Engineer: The target is the phage PhiH1 repressor protein from Halalkalicoccus: MSDGLLSRLVRGGFREQQARLRIDWMTHTDERVMEQLVEGPMRPAEIATSLEKSEEYVADRCRQLAIRDLLEREGGEYRLAERGRAYLSGELDPEELAD

The starting binder is a nanobody: QVQLQESGGGLVQSGGSLRLSCAASRNSFYLRILGWYRQAPGNQRELVASIIGSSRTDYVDSVKGRFTISRDIAENTVYLQMNSLNPEDTAVYYCKGSTHFIFSGREYWGKGTQVTVSS

In silico complex, binder last:
């Protein structure tokens, strides 16, 4: 594997990594929560079971994601909002989520 | 869990073209970074092209101008258009998708599709 080739591709990804680091409120659990919602809405308890995390913790993350319009709350469930889909797909610039 | 499957490989004469497809078994829009890799016999697997989202592409020098990566997020598919093929492009081509760079992102690999370029 050429070091030059890896460096060039990592450089493109380096900017993405740096932008992600500036979203200091977002945990990796937040990304896993959004991934769980790809196929449809779920309750925090269902997400917590899937991620092997406490329901209380997952419910807090869902609220934080909803505050930033990445999720939408519908009754006792959350669904992935359009902004959340754009974040996961790489269409949204991560810097838009930095506080 | 998403599974990636490549298709479109085969035998082609030098100077010819092939279009590889990588289809996901279910919604794959959440794979932020997609790429094509290749491995020739006796060599290590090497990155060929990558795409972030649907528009930020990158290529290794040896394929620039000849290969084009593209992604249709709605169709859960990523493509590699390969033009002006030469025997050095002979390899098994693999699709890879991943969620992000920094945290415990998940990587998914296809099983590969053989591309053979005859002189």
């Amino acid at each position: 594997m050429s070091d030059g080739l890896l460096s060039r591709l990592v450089r493109g990804g380096f900017r993405e990594q740096q932008a992600r680091l500036r979203i200091d409120w977002m945990t990796h659990t937040d990304e896993r929560v959004m991934e769980q919602l790809v196929e449809g809405p779920m309750r925090p308890a269902e997400i917590a079971t899937s991620l092997e995390k406490s329901e209380e913790y997952v419910a807090d993350r869902c609220r934080q994601l909803a505050i930033r319009d990445l999720l939408e709350r519908e009754g006792g469930e959350y669904r992935l909002a359009e902004r959340g889909r754009a974040y996961l797909s790489g269409e949204l610039d991560p810097e838009e989520l930095a506080d | 869990q998403v599974q990636l499957q490549e298709s479109g490989g085969g035998l082609v004469q030098s100077g010819g073209s092939l279009r590889l497809s990588c289809a996901a078994s279910r919604n794959s829009f959440y794979l932020r970074i997609l790429g094509w890799y290749r491995q020739a016999p006796g060599n290590q697997r090497e990155l060929v092209a990558s795409i972030i989202g649907s528009s930020r592409t990158d290529y290794v020098d040896s394929v620039k101008g000849r290969f084009t990566i593209s992604r249709d997020i709605a169709e859960n598919t990523v493509y590699l258009q390969m033009n002006s093929l030469n025997p050095e492009d002979t390899a098994v081509y693999y699709c890879k998708g991943s969620t992000h760079f920094i945290f415990s992102g998940r990587e998914y690999w296809g099983k590969g599709t053989q591309v053979t370029v005859s002189s």

Numbering each chain sequentially, how does it sit?

Analyst: In CDR1, Phe29 and Tyr30 rest on target Val38 and Leu88. In CDR2, Ser54 hydrogen-bonds to target Glu91, while CDR3 lies against target helices around Arg20 and Glu31. All structures and effects on binding here are computed predictions, not measurements.

Engineer: What happens with tyrosine in place of Thr99, in CDR3?

Analyst: It comes out far behind in the prediction. Threonine only grazes target Glu35, and with tyrosine no reliable pose emerges. The ring may be too bulky here.

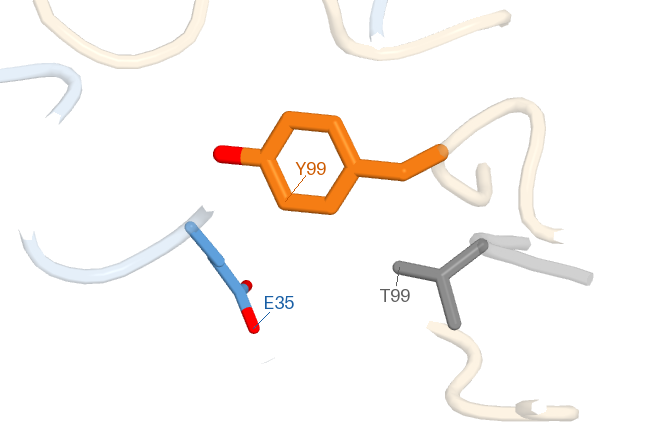
Tyrosine in place of Thr99 near target Glu35, with the old side chain gray, the new one orange and target residues blue. Here and below, any dashes link polar atoms that lie close in one sampled model; the description keeps to bonds found in a majority of the models.

Engineer: And methionine in place of Asn27, in CDR1?

Analyst: The prediction is about level, so the baseline, our best design so far, stays. Asparagine brushes target Val38 and Glu39, methionine only Glu39, and binder Ile102 leaves target Arg20. Position 27 seems peripheral.

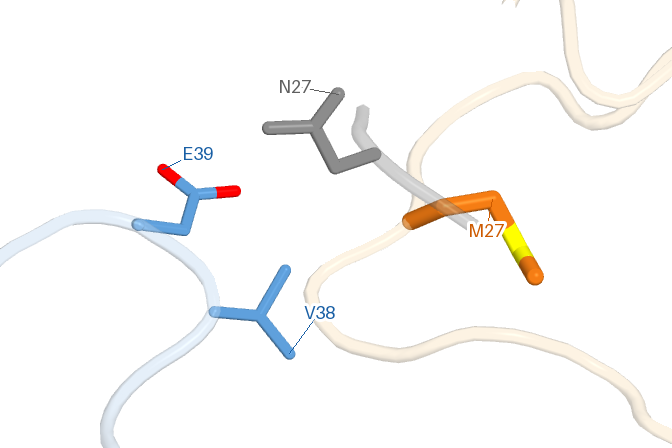
Methionine in place of Asn27, with target Val38 and Glu39.

Engineer: Serine in place of the binder's Arg32, in CDR1?

Analyst: That comes out ahead and becomes the baseline. Arginine forms a salt bridge with target Glu16 and hydrogen-bonds to the Tyr87 backbone; serine merely skims target Leu88 to Gly90. The binder shifts, settling Ile33 on target Gly13, Leu47 on Arg11 and Ile52 on Glu16. The long side chain may have prevented that fit.

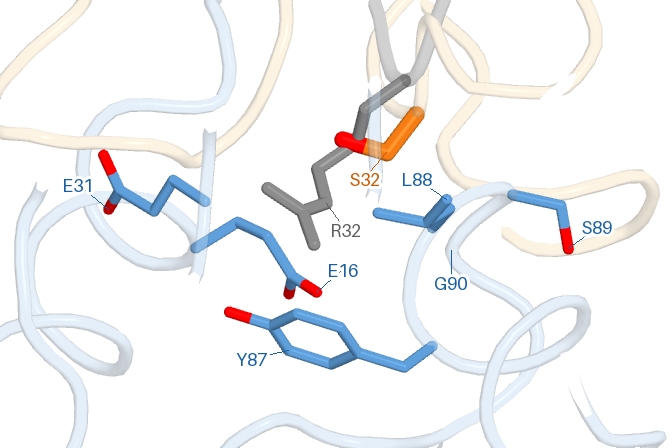
Serine in place of Arg32, with target Glu16 and Tyr87 to Gly90.

Engineer: How does leucine in place of Gly53 fare, in CDR2?

Analyst: It falls far behind. Glycine sits lightly against target Ser89 to Glu91. Leucine presses on Gly90, and the binder moves, taking Phe29 off target Leu80 and Ile33 off Gly13. There is probably little room beside this target loop.

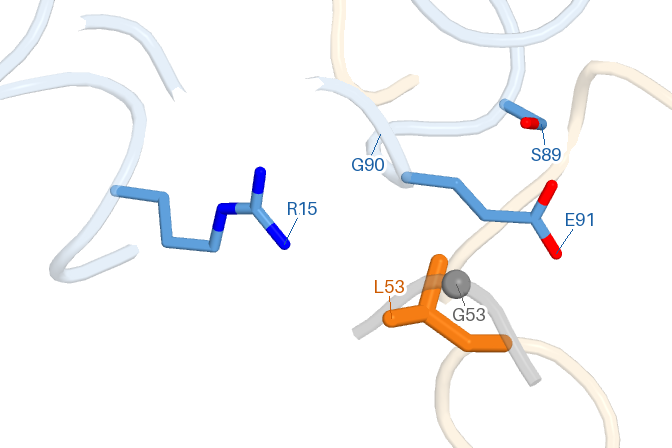
Leucine in place of Gly53, with target Ser89, Gly90 and Glu91.

Engineer: Next door, histidine in place of Ile52?

Analyst: The prediction puts it well behind. Isoleucine lies against target Glu16, whereas histidine just reaches Arg8 in a shifted pose that separates Phe29 from target Leu80. A polar ring appears a poor match for a branched hydrocarbon's niche.

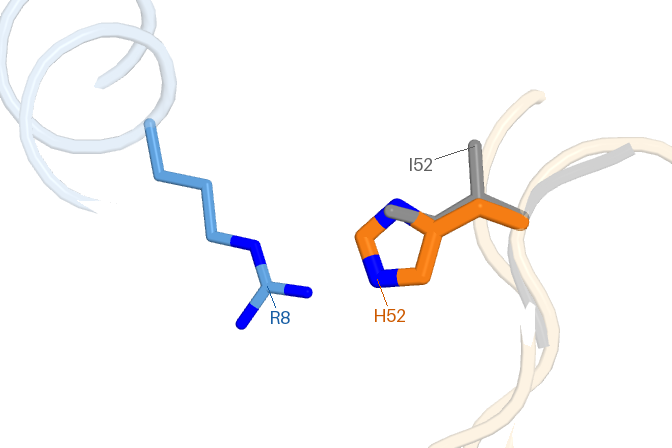
Histidine in place of Ile52 near target Arg8, with the old binder overlaid on the new pose.

Engineer: What about tyrosine in place of Arg56, also in CDR2?

Analyst: This step ends far behind. Arginine pairs with target Glu16, while neutral tyrosine finds no lasting partner. The binder slides toward new contacts with target Glu35 and Glu39, suggesting that the charge helps hold this pose.

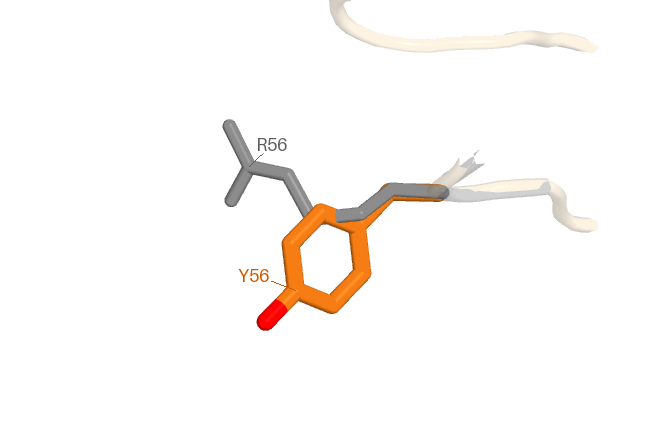
Tyrosine in place of Arg56, with the old binder overlaid on the new pose.

Engineer: Leucine in place of Ile33, in CDR1?

Analyst: It finishes roughly even and is not kept. Isoleucine covers target Gly13, Glu16 and Gln17; leucine only grazes Gly13. Binder Ile52 picks up target Gly12, which may partly compensate.

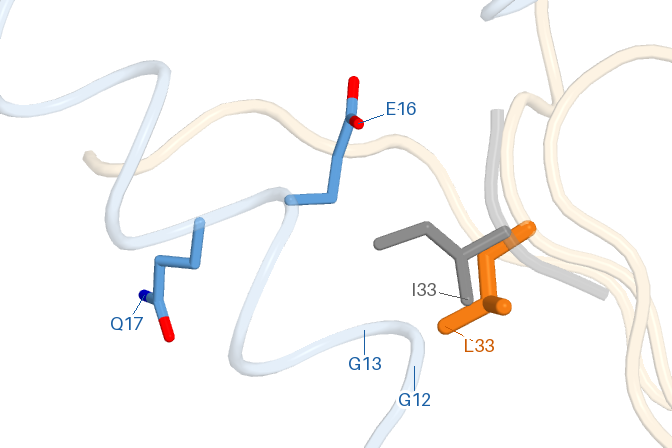
Leucine in place of Ile33, with target Gly12, Gly13, Glu16 and Gln17.

Engineer: And glycine in place of His100, in CDR3?

Analyst: Glycine comes out ahead, giving a new baseline. Histidine contacts target Glu16, Gln17 and Tyr87, while glycine makes no stable contact in the shifted pose. The contacts don't explain the gain, though extra room or flexibility might.

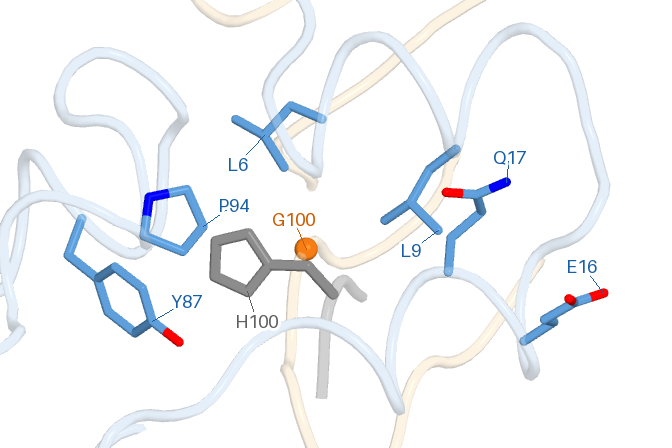
Glycine in place of His100, with target Glu16, Gln17 and Tyr87.

Engineer: On that baseline, aspartate in place of Arg56?

Analyst: It lands far behind. Arginine now only brushes target Gly90 and Asp93. Aspartate forms a salt bridge with target Arg8, but in a displaced pose where Phe29 loses target Leu80 and Ser54 loses Glu91. The new pairing apparently cannot cover those losses.

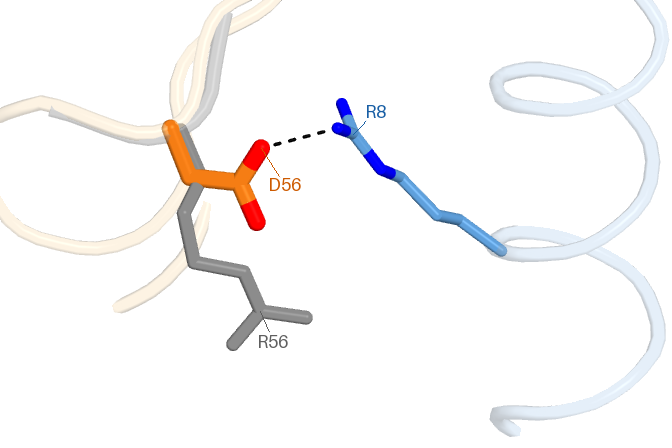
Aspartate in place of Arg56 near target Arg8, with the old binder overlaid on the new pose.

Engineer: What does tyrosine in place of Arg56 do in this background?

Analyst: It trails by a wide margin. Tyrosine has no steady partner, and the same contacts with target Leu80 and Glu91 disappear. Arginine's light touch doesn't account for so large an effect.

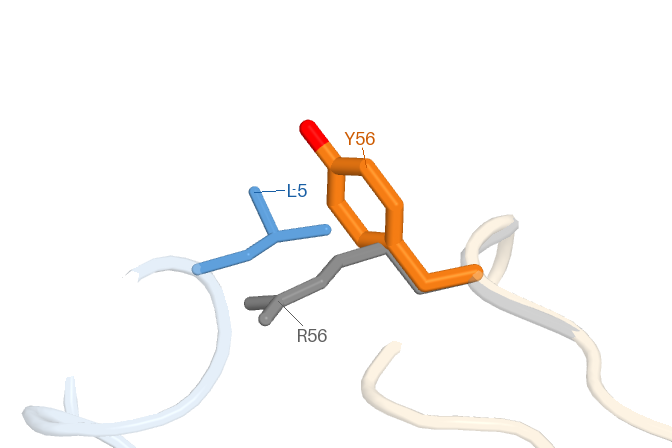
Tyrosine in place of Arg56 near target Leu5, with the old binder overlaid on the new pose.

Engineer: Valine in place of Ile102, in CDR3?

Analyst: The prediction hardly moves, and isoleucine stays. It rests on target Leu21 and Ile23, valine on Gln17, Arg20 and Leu21. Both keep a backbone hydrogen bond to target Glu31, so either branched side chain seems adequate.

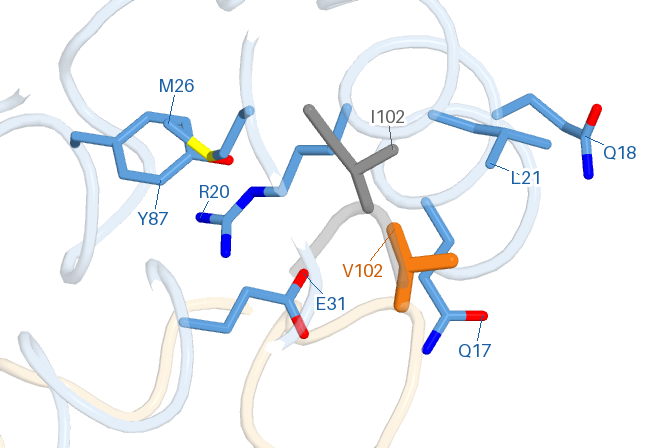
Valine in place of Ile102, with target Gln17, Arg20, Leu21 and Glu31.

Engineer: Serine in place of Arg56?

Analyst: Serine comes out far behind. It holds no target contact, and the binder again shifts off target Leu80 and Glu91. Small, aromatic and acidic replacements all unsettle this baseline, so bulk alone is an unlikely cause.

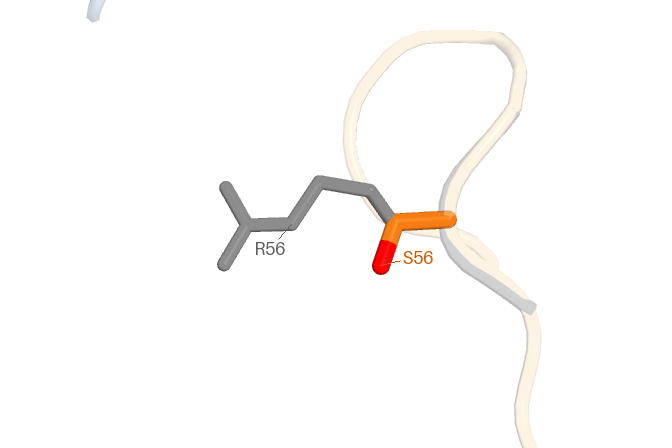
Serine in place of Arg56, with the old binder overlaid on the new pose.

Engineer: How about lysine in place of Phe101, in CDR3?

Analyst: That puts the design behind. The ring lies across target Glu31, Glu35 and Leu88. Lysine keeps Glu31 and forms a salt bridge with Glu35 but gives up Leu88, so hydrophobic coverage seems worth more here than charge.

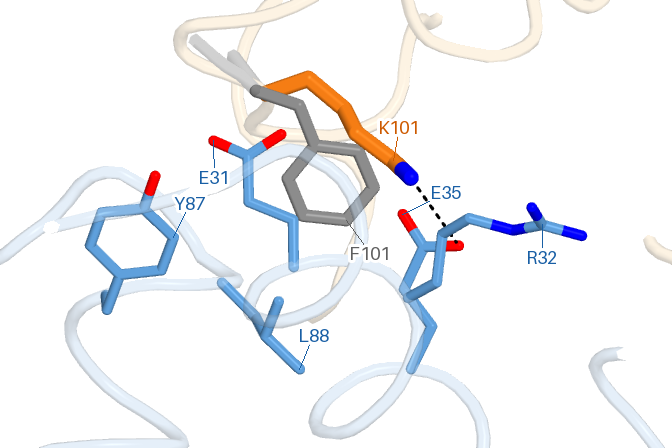
Lysine in place of Phe101, with target Glu31, Glu35 and Leu88.

Engineer: Alanine in place of Ser32?

Analyst: It moves ahead and is carried forward. Both residues skim target Leu88 to Gly90, and alanine also brushes Arg20 as the pose adjusts. A methyl may suit this spot better than a hydroxyl with no hydrogen-bond partner on the target.

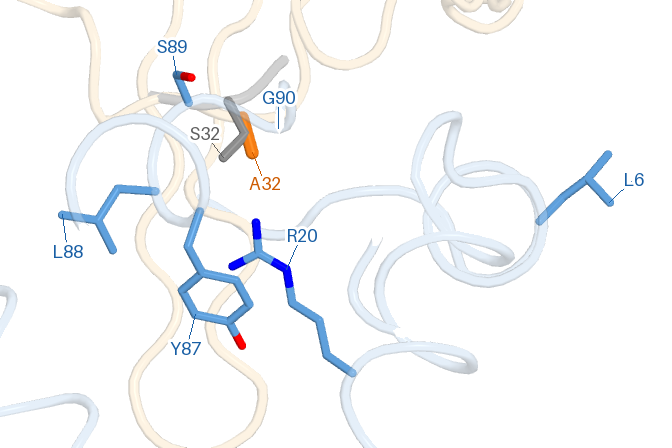
Alanine in place of Ser32, with target Arg20 and Leu88 to Gly90.

Engineer: Beside it, tryptophan in place of Leu31?

Analyst: The design drops far behind. Either residue only grazes target Leu88 and Ser89, but with tryptophan the binder shifts and Phe29 leaves target Val38, Leu80 and Arg85. The large ring probably pries that anchor loose.

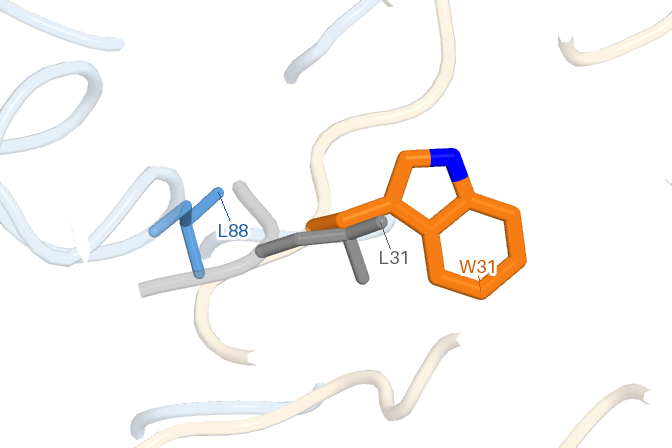
Tryptophan in place of Leu31, with target Leu88.

Engineer: Lysine in place of Ser54, in CDR2?

Analyst: It comes out behind. The backbone hydrogen bond to target Glu91 survives, but serine's side-chain bond gives way to simple packing. Despite the opposite charges, no salt bridge forms; the short hydroxyl seems better placed.

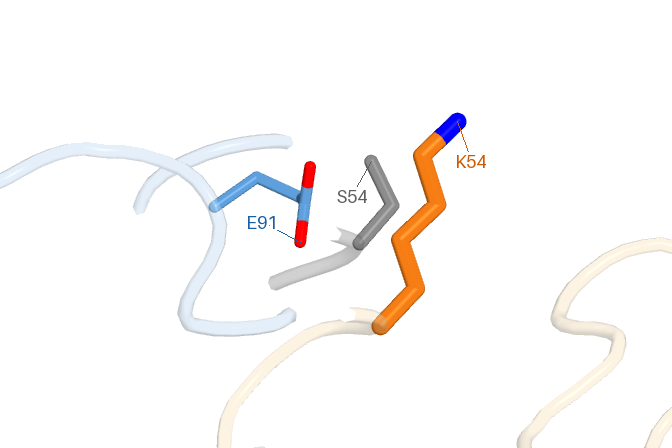
Lysine in place of Ser54, with target Glu91.

Engineer: What about phenylalanine in place of Leu34, aspartate in place of Arg56 and lysine in place of Arg106, together?

Analyst: The combination comes out ahead and becomes the baseline. Position 34, in CDR1, has no steady target contact either way, and CDR3's Lys106 preserves the salt bridge with target Glu35. Position 56 trades a salt bridge with target Glu16 for one with Arg15, while Gly53 loses a backbone bond to target Ser89. No single substitution can take the credit, but aspartate's earlier setback evidently depends on context.

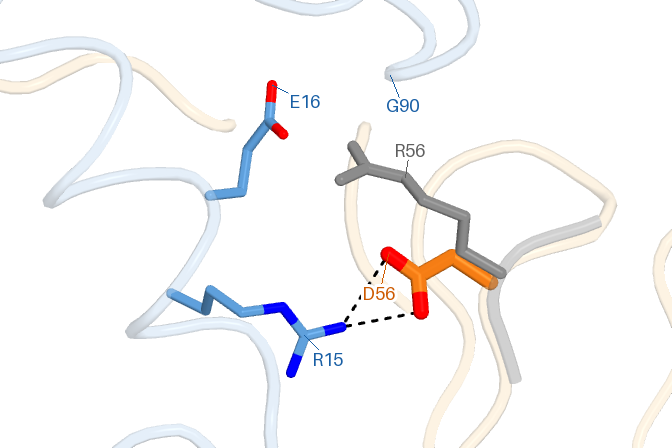
Aspartate in place of Arg56, with target Arg15, Glu16 and Gly90.

Engineer: And threonine in place of Phe29, phenylalanine in place of Ser50 and tyrosine in place of Asp56?

Analyst: Together they fall far behind. Threonine gives up the ring's packing on target Val38, Leu80, Arg85 and Leu88. In CDR2, Ser50 grazes target Gly12, whereas phenylalanine engages Leu5, Arg8 and Leu9, and Tyr56 touches target Arg15 without the salt bridge. The pose shifts, and the blame cannot be divided.

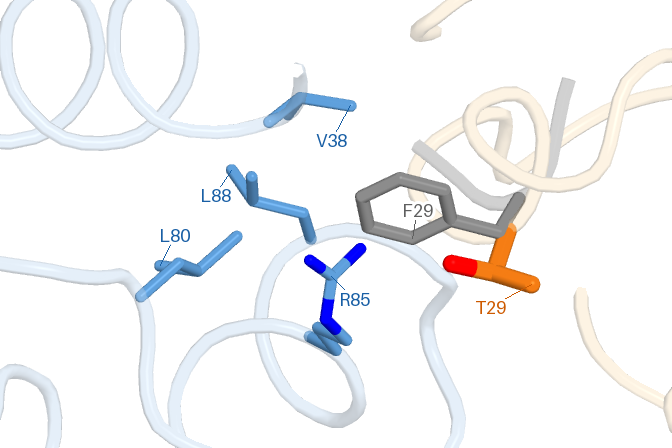
Threonine in place of Phe29, with target Val38, Leu80, Arg85 and Leu88.

Engineer: Which design is best overall?

Analyst: The one carrying Ala32, Phe34, Asp56, Gly100 and Lys106, far ahead of the start in the prediction and with a confidently modelled interface: QVQLQESGGGLVQSGGSLRLSCAASRNSFYLAIFGWYRQAPGNQRELVASIIGSSDTDYVDSVKGRFTISRDIAENTVYLQMNSLNPEDTAVYYCKGSTGFIFSGKEYWGKGTQVTVSS

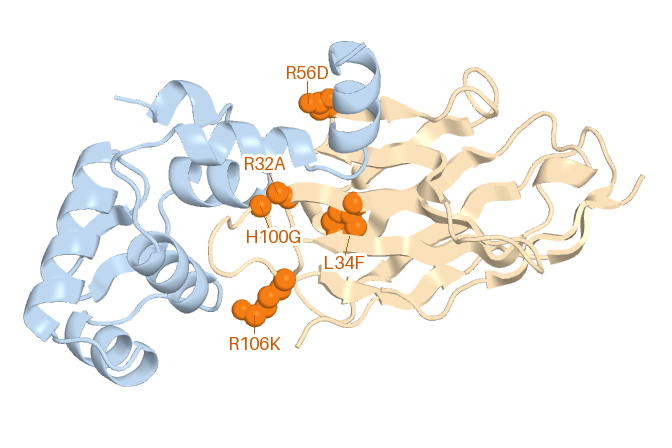
The final complex, with the target pale blue, the binder pale orange and side chains that differ from the start as orange spheres.

Engineer: So what does this target want from a binder?

Analyst: The predictions favor hydrophobic anchors: Phe29 and Tyr30 over target Val38 and Leu88, Phe101 across Glu31, Glu35 and Leu88, and Phe103 by Thr27 and His28. Aliphatic side chains suit binder positions 33 and 52, near target Gly13 and Glu16, and 102, against Leu21.

Among polar contacts, they favor Ser54 bonding to target Glu91. The best design also pairs Asp56 with target Arg15, Asp58 with Arg11 and Lys106 with Glu35, though the preferred charge at 56 depends on the rest of the binder.

They favor small residues at binder positions 32, 53 and 100. Avoid added bulk at 31, 53 and 99, histidine at 52, neutral replacements at 56, and lysine at 54 or 101. A new salt bridge is not predicted to pay when it costs established packing.